How can a small protein grip a surface where acidic loops lie beside exposed hydrophobic side chains? Covering nonpolar groups is favorable, but stripping water from a charge is costly. This site on human Hikeshi (HIKESHI) poses that problem to a helical minibinder of 83 residues. All structures and outcomes here are computed, and none comes from a binding experiment.

Target sequence: MFGCLVAGRLVQTAAQQVAEDKFVFDLPDYESINHVVVFMLGTIPFPEGMGGSVYFSYPDSNGMPVWQLLGFVTNGKPSAIFKISGLKSGEGSQHPFGAMNIVRTPSVAQIGISVELLDSMAQQTPVGNAAVSSVDSFTQFTQKMLDNFYNFASSFAVSQAQMTPSPSEMFIPANVVLKWYENFQRRLAQNPLFW

Starting binder: SPIQEEFEKLMEEARELFQEALELYEKGDKEEALRLFRKAAELYLKAAELAIKNNDPESYKRAIKYAEWAQKYAELIQRELEK

Folding the sequences together gives this model.
Amino acid sequence: MFGCLVAGRLVQTAAQQVAEDKFVFDLPDYESINHVVVFMLGTIPFPEGMGGSVYFSYPDSNGMPVWQLLGFVTNGKPSAIFKISGLKSGEGSQHPFGAMNIVRTPSVAQIGISVELLDSMAQQTPVGNAAVSSVDSFTQFTQKMLDNFYNFASSFAVSQAQMTPSPSEMFIPANVVLKWYENFQRRLAQNPLFW
Amino acid sequence: SPIQEEFEKLMEEARELFQEALELYEKGDKEEALRLFRKAAELYLKAAELAIKNNDPESYKRAIKYAEWAQKYAELIQRELEK
């Protein structure tokens, strides 16, 4: 139902379902993570009038979980980017993840998603600086990445007629893909939301 | 207690139907998914009645929430089938 993405890591699509309406992703080595993307998978939407409240959890100095509300995902906003780097020592928020029997190691944080009524979600206040964009989606990021790649690569295209006696196809020098990758990575590192 | 045991049995059965309905819906078997979501909602409502008898407001709220969730999926699927 949900996916979780951290830059430089494999996307997680297999949430641990800890209740009928509650889903959890583990974030190992969470201290190295600055942003997390939470998004809706597949073709299964929320029913009308429902959405998901997204929480970040990390262990405190006693190993007890501290939960903070990051924001929301809905059918109208099916993906969101959350900044978590400033939250790792903050105070907890009121949360619906009561006493859950989840095995936790000291260096593992969690993303929790609770399915809620939109009216209930409207009364919740996310922690400050958690939401990075209210209009961004995984689809928009993917489309912008594809457009960026296509435009960059197309600027180096040559026709097969220019390279061989009987060409019928366009070609791209092999190093163009590497140039694109390096430029995109550098820009993303400078501004994770340039896209 | 026998009421609590019947409550947990209904909740477990409703959960299994709900999960199966989600799988069927994802596969495109909307008619069978609709049937199972409605059945799950029925069982969750029966569990909510037992929670009232057991004077257990937390269990009542949980069962009602899950019944509403199953019912909202049934409504969504019903609208899709009418198109």
């Amino acid at each position: 139902m949900f996916g979780c993405l951290v830059a430089g890591r494999l996307v997680q699509t297999a949430a641990q379902q800890v209740a009928e309406d509650k889903f959890v992703f583990d974030l190992p080595d969470y201290e190295s993570i600055n942003h997390v993307v939470v998004f809706m998978l597949g073709t299964i939407p929320f029913p009308e009038g429902m959405g998901g409240s997204v929480y970040f959890s990390y262990p405190d100095s006693n190993g007890m979980p501290v939960w903070q509300l990051l924001g929301f995902v809905t059918n109208g906003k099916p993906s969101a980017i959350f900044k978590i780097s400033g939250l790792k020592s903050g105070e907890g928020s009121q949360h619906p993840f009561g006493a859950m029997n989840i095995v936790r190691t000291p260096s593992v944080a969690q993303i929790g998603i609770s399915v809620e009524l939109l009216d209930s979600m409207a009364q919740q206040t996310p922690v400050g600086n958690a939401a990075v964009s209210s209009v961004d989606s995984f689809t928009q990021f993917t489309q912008k990445m594809l457009d960026n790649f296509y435009n960059f690569a197309s600027s180096f295209a040559v026709s097969q007629a220019q390279m061989t006696p009987s060409p019928s196809e366009m070609f791209i020098p092999a190093n163009v893909v590497l140039k694109w990758y390096e430029n995109f990575q550098r820009r993303l590192a400078q501004n994770p939301l340039f896209w | 207690s026998p009421i609590q045991e019947e409550f947990e049995k209904l909740m477990e059965e409703a959960r299994e139907l709900f999960q199966e309905a989600l799988e069927l819906y994802e596969k495109g078997d909307k008619e069978e998914a609709l049937r199972l979501f409605r059945k799950a909602a029925e069982l969750y409502l029966k569990a909510a009645e037992l929670a009232i008898k057991n004077n257990d407001p937390e269990s009542y709220k949980r069962a009602i929430k899950y019944a509403e969730w199953a019912q909202k999926y049934a409504e969504l699927i019903q609208r899709e089938l009418e198109k």

Each candidate is built on the best design so far, and residues belong to the binder unless assigned to the target.

Q: The starting design has no reliable placement on the target. What happens with Q19→Y in helix 1, plus K65→R and W69→F in helix 3?

A: The modelled interface improves greatly, and all three substitutions carry forward. Y19 rests against target Q17, A19 and E20. R65 forms a salt bridge with target D21, despite the like charge of target K22 nearby. F69 contacts target E20, D21, P47, M50 and V115. Aromatic packing and charge pairing plausibly anchor the binder, though their contributions cannot be separated.

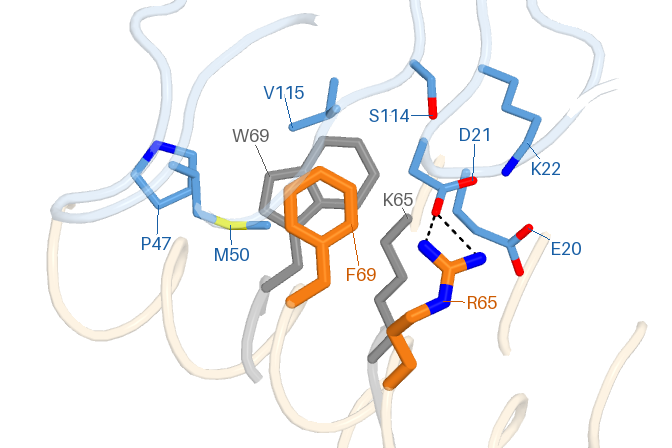
W69→F and K65→R beside target E20, D21, K22, P47, M50 and V115, with old side chains gray, new ones orange and target residues blue. These views use one predicted model apiece and draw its polar contacts as dashes; some don't hold up in repeat predictions, and the text doesn't count them.

Q: In helix 3, L76 grazes target P45 and F46, while E80 makes no lasting contact. What do L76→I and E80→R do?

A: This candidate ranks far worse and is dropped. It has no dependable docking position. Isoleucine's branching near the backbone or the charge reversal could be responsible.

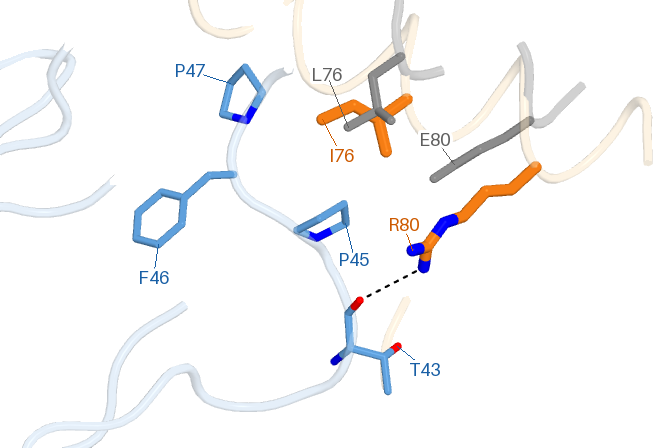
L76→I and E80→R with target T43, P45, F46 and P47.

Q: R15 in helix 1 lies against target E20 in a salt bridge, and L76 brushes target P45 and F46. How does R15→H with L76→M fare?

A: The predicted effect is strongly negative, so the pair is discarded. The binder's placement becomes uncertain, perhaps because histidine, shorter and mostly neutral, pairs poorly with the glutamate.

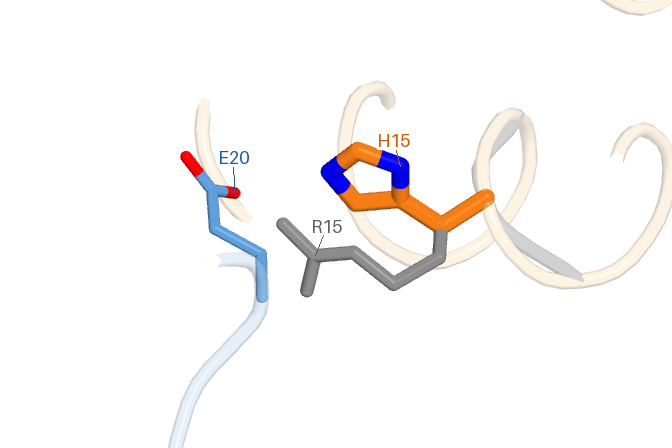
R15→H with target E20, the old binder overlaid on the new pose.

Q: Neither E58 nor R62 in helix 3 steadily touches the target. What follows from E58→L and R62→L?

A: The modelled interface deteriorates sharply, and neither is kept. No convincing pose remains, which direct contacts do not explain. These charges, a helical turn apart, may stabilize the binder itself.

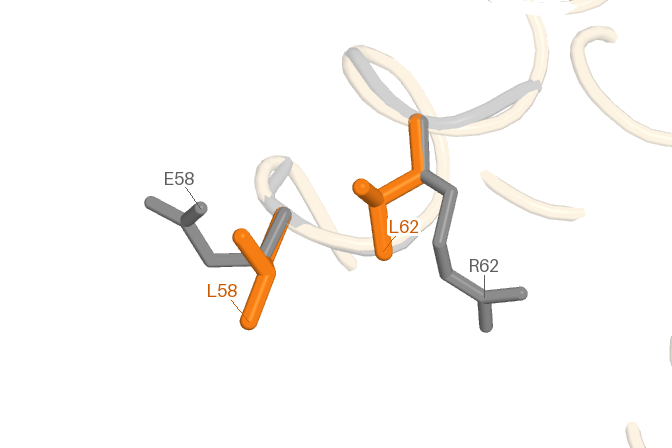
E58→L and R62→L, the old binder overlaid on the new pose, with no target residue close enough to draw.

Q: R15 and R65 pair with target E20 and D21, and F69 reaches from those acids to target P47, M50 and V115. Y73 contacts target I44 and P47 and hydrogen-bonds to the backbone of target P45. What about R15→K, R65→Y, F69→H and Y73→F?

A: Together they are predicted to weaken binding greatly and are rejected. The binder cannot be placed reliably. Losing a charge, a hydroxyl and some hydrophobic surface could each contribute.

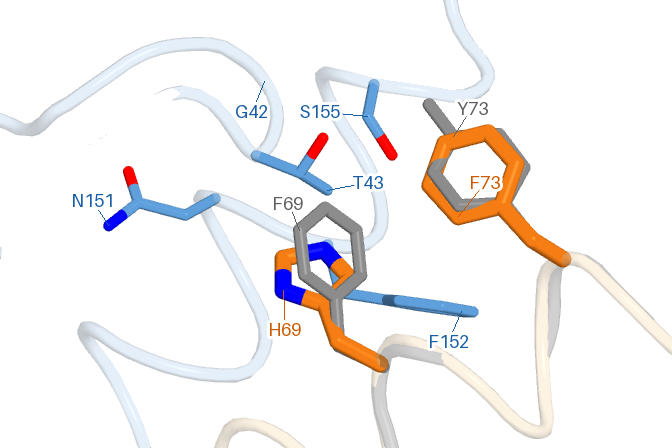
F69→H and Y73→F with target G42, T43, N151, F152 and S155, the old binder overlaid on the new pose.

Q: R65 pairs with target D21 but sits near the positive target K22. What does R65→L do alone?

A: The modelled interaction gets much weaker, so arginine stays. Leucine leaves no well-defined pose, suggesting that the salt bridge outweighs any repulsion from the lysine.

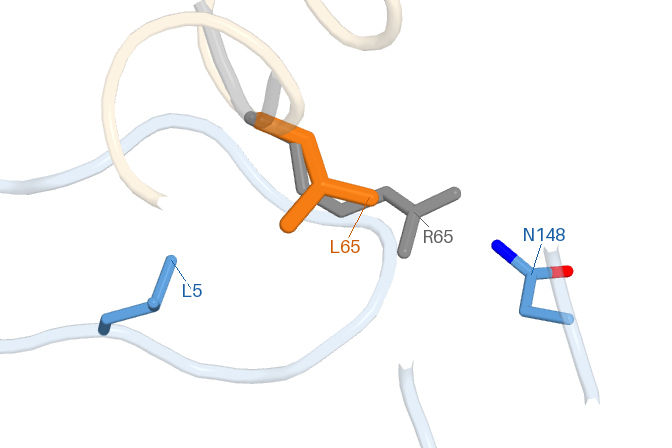
R65→L with target L5 and N148, the old binder overlaid on the new pose.

Q: How do Q4→I in helix 1 and L45→E, I52→K and N54→L in helix 2 compare, given that the old residues make no steady target contact?

A: The candidate ranks slightly better and becomes the best design so far. The new residues also stay off the target, so contacts leave the gain unexplained.

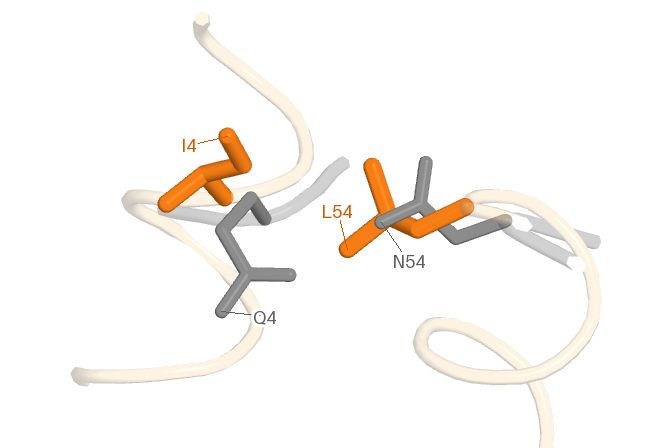
Q4→I and N54→L, with no target residue within drawing range.

Q: Y19 covers target Q17, A19 and E20. Y44 in helix 2 touches and hydrogen-bonds to target E20, and K72 in helix 3 lies against target P47 and M50. What comes of Y19→L, Y44→H and K72→W?

A: The predicted effect is strongly negative, and none is retained. L19 reaches only target Q17, H44 keeps the hydrogen bond without the packing, and W72 meets target F46, P47 and E48. R15 and R65 gain hydrogen bonds to the backbones of target V18 and V115, respectively. However, the salt bridges from R15 to target E20 and from R79 to target E48 disappear, as does Y25's contact with target P45. Thinner coverage of target E20 may account for part of the decline.

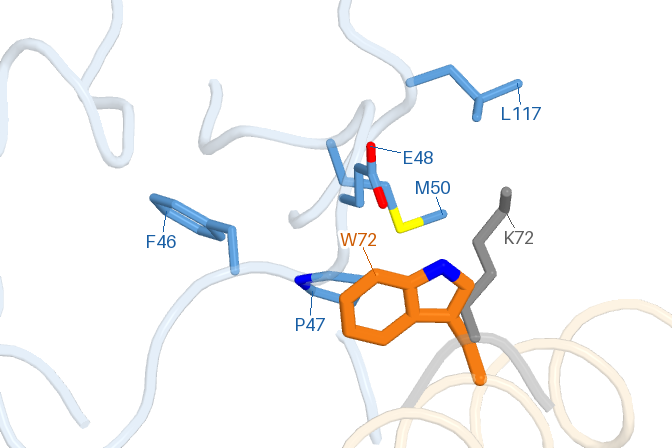
K72→W with target F46, P47, E48, M50 and L117.

Q: I4, L54, E68 and Q71 lack persistent target contacts. What if the reversions I4→Q and L54→N join E68→K and Q71→E in helix 3?

A: The modelled interaction gets slightly stronger, and all four carry forward. None gains a steady contact, so the effect is presumably indirect.

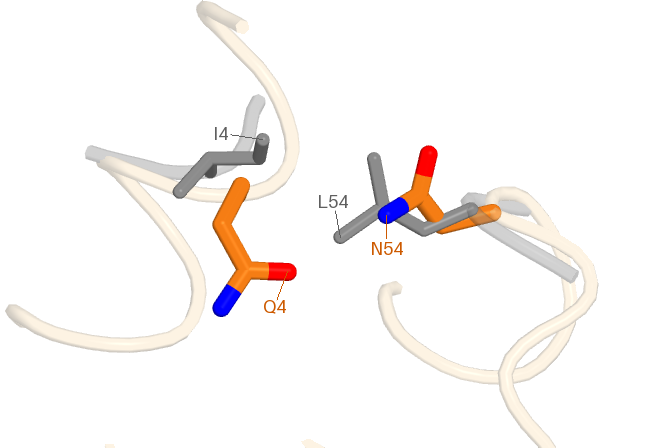
I4→Q and L54→N, with no target residue near enough to show.

Q: E71 has no regular partner on the target. What does reversing it alone, E71→Q, do?

A: The ranking is essentially unchanged, and E71 stays. Glutamine finds no partner either, suggesting that this negative charge matters little.

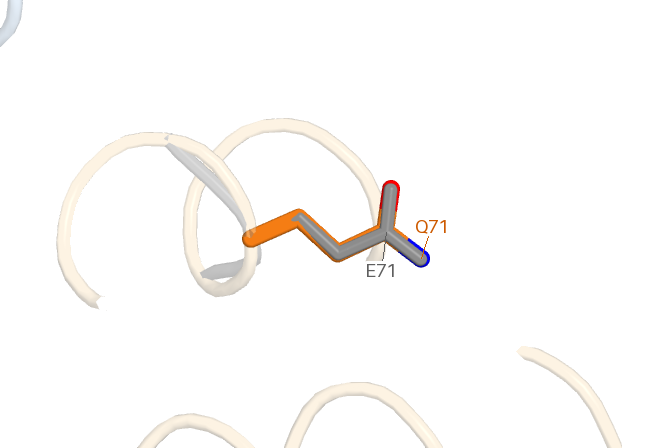
E71→Q, with no target residue close enough to draw.

Q: K30 and N54 in helix 2 make no lasting target contact, while L76 now rests on target P45. How do K30→R, N54→A and L76→M fare?

A: This combination ranks worse and is set aside. M76 still touches target P45, and R15 gains a hydrogen bond to the backbone of target V18. These contacts do not account for the loss.

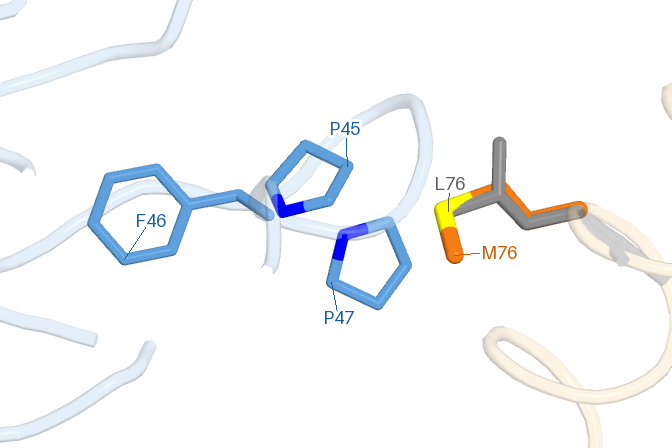
L76→M with target P45, F46 and P47.

Q: K68 and E71 sit off the interface, whereas K72 contacts target P47 and M50. What results from K68→E, E71→R and K72→R?

A: The modelled interface deteriorates severely, and the set is dropped. No trustworthy pose emerges. Earlier designs dock with E68, so suspicion falls on the arginines, perhaps because a broad guanidinium group fits poorly at position 72.

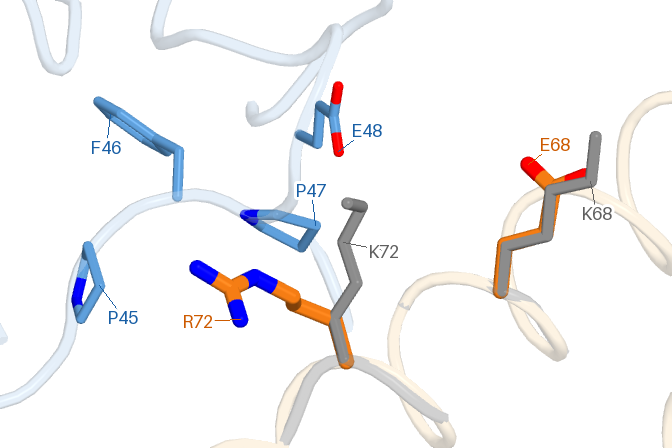
K72→R and K68→E with target P45, F46, P47 and E48, the old binder overlaid on the new pose.

Q: E23 in helix 1 has no steady target contact, and L76 touches target P45. What about E23→R with L76→M?

A: The pair is predicted to strengthen binding slightly and is kept. M76 preserves the contact with target P45, while R23 finds no stable partner. Added positive charge may suit this acidic site from a distance. Methionine also appears in two poorer candidates, so the accompanying substitutions seem to matter.

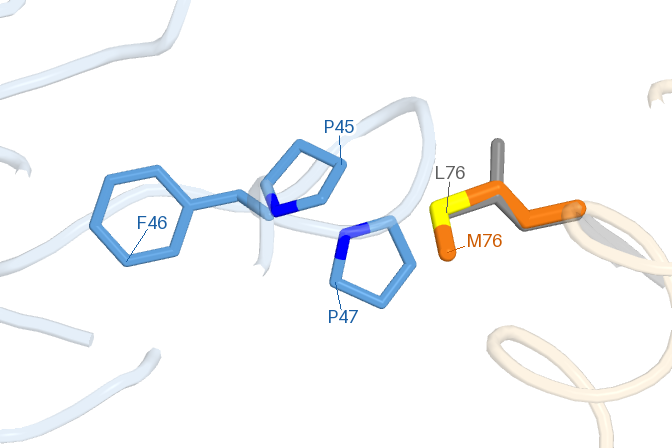
L76→M beside target P45, F46 and P47.

Q: Y66 in helix 3 lies against target E20 and D21. What does Y66→N do?

A: The predicted effect is about neutral, and tyrosine remains. N66 hydrogen-bonds to target E20, which may offset the lost packing.

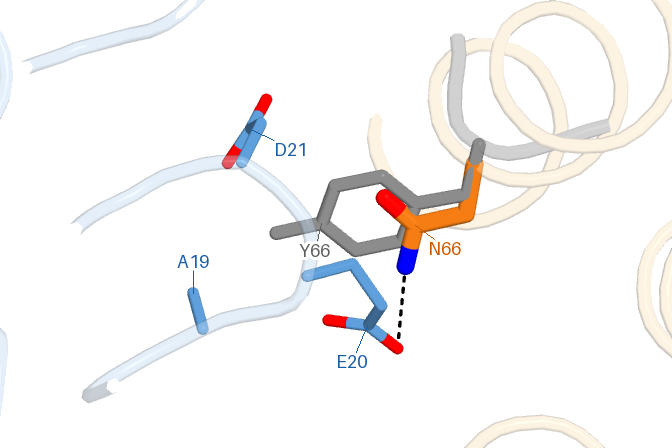
Y66→N with target A19, E20 and D21.

Q: Y25 in helix 1 covers target I44 and P45, Y44 touches and hydrogen-bonds to target E20, and R79 in helix 3 pairs with target E48. What follows from Y25→D, Y44→H and R79→N?

A: The modelled interaction gets weaker, and the candidate is discarded. D25 touches only target I44, H44 retains just the hydrogen bond, and N79 loses the salt bridge. Elsewhere, R15 and Y19 gain interactions with target A19, and Y66 with target D21, but Y19 leaves target E20, and L22 and E26 leave target I44. Lost packing and charge pairing probably outweigh the gains.

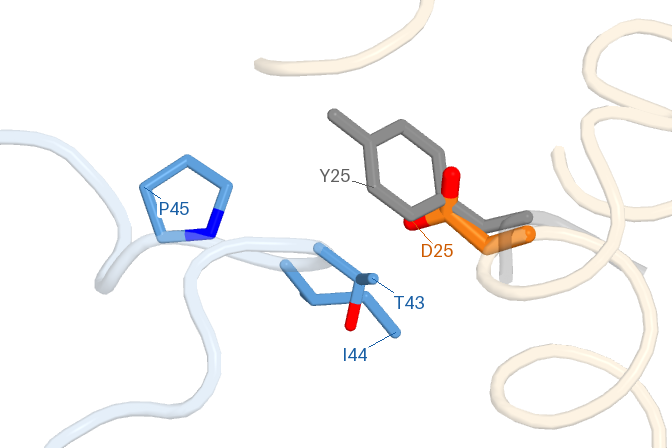
Y25→D with target T43, I44 and P45.

The best design overall carries Q19→Y, E23→R, L45→E, I52→K, K65→R, E68→K, W69→F, Q71→E and L76→M. It ranks far better than the start and has a confidently predicted interface.

Final binder: SPIQEEFEKLMEEARELFYEALRLYEKGDKEEALRLFRKAAELYEKAAELAKKNNDPESYKRAIRYAKFAEKYAEMIQRELEK

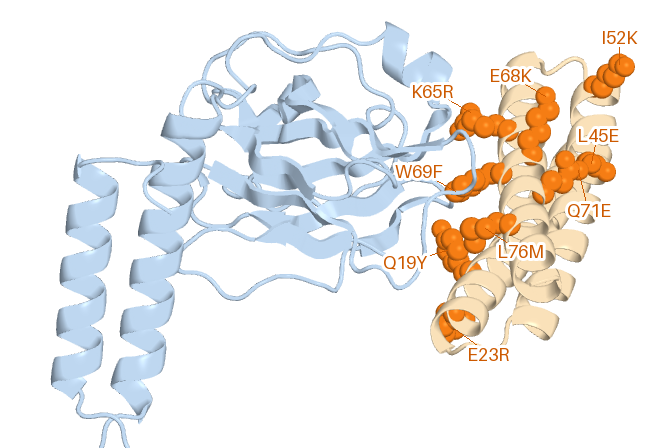
The final complex, with the target pale blue, the binder pale orange and side chains that differ from the start as orange spheres.

The predictions favor a binder that surrounds the target's acids with aromatic rings and polar partners. Arginine at 65, facing target D21, has the clearest individual support, and R79 similarly pairs with target E48. R15, F18, Y19, Y44 and Y66 gather around target E20, with asparagine tolerated at 66. F69 links this region to the hydrophobic patch of target I44, P45, P47 and M50, which is also covered by L22, Y25, K72, Y73 and M76, while E26 hydrogen-bonds to target T43.

The predictions disfavor leucine at 65. From combined substitutions, and so less certainly, they also argue against shrinking the tyrosines at 19, 25 and 44, placing histidine at 15 or 69, enlarging K72, or replacing the charges at 58 and 62 with leucines.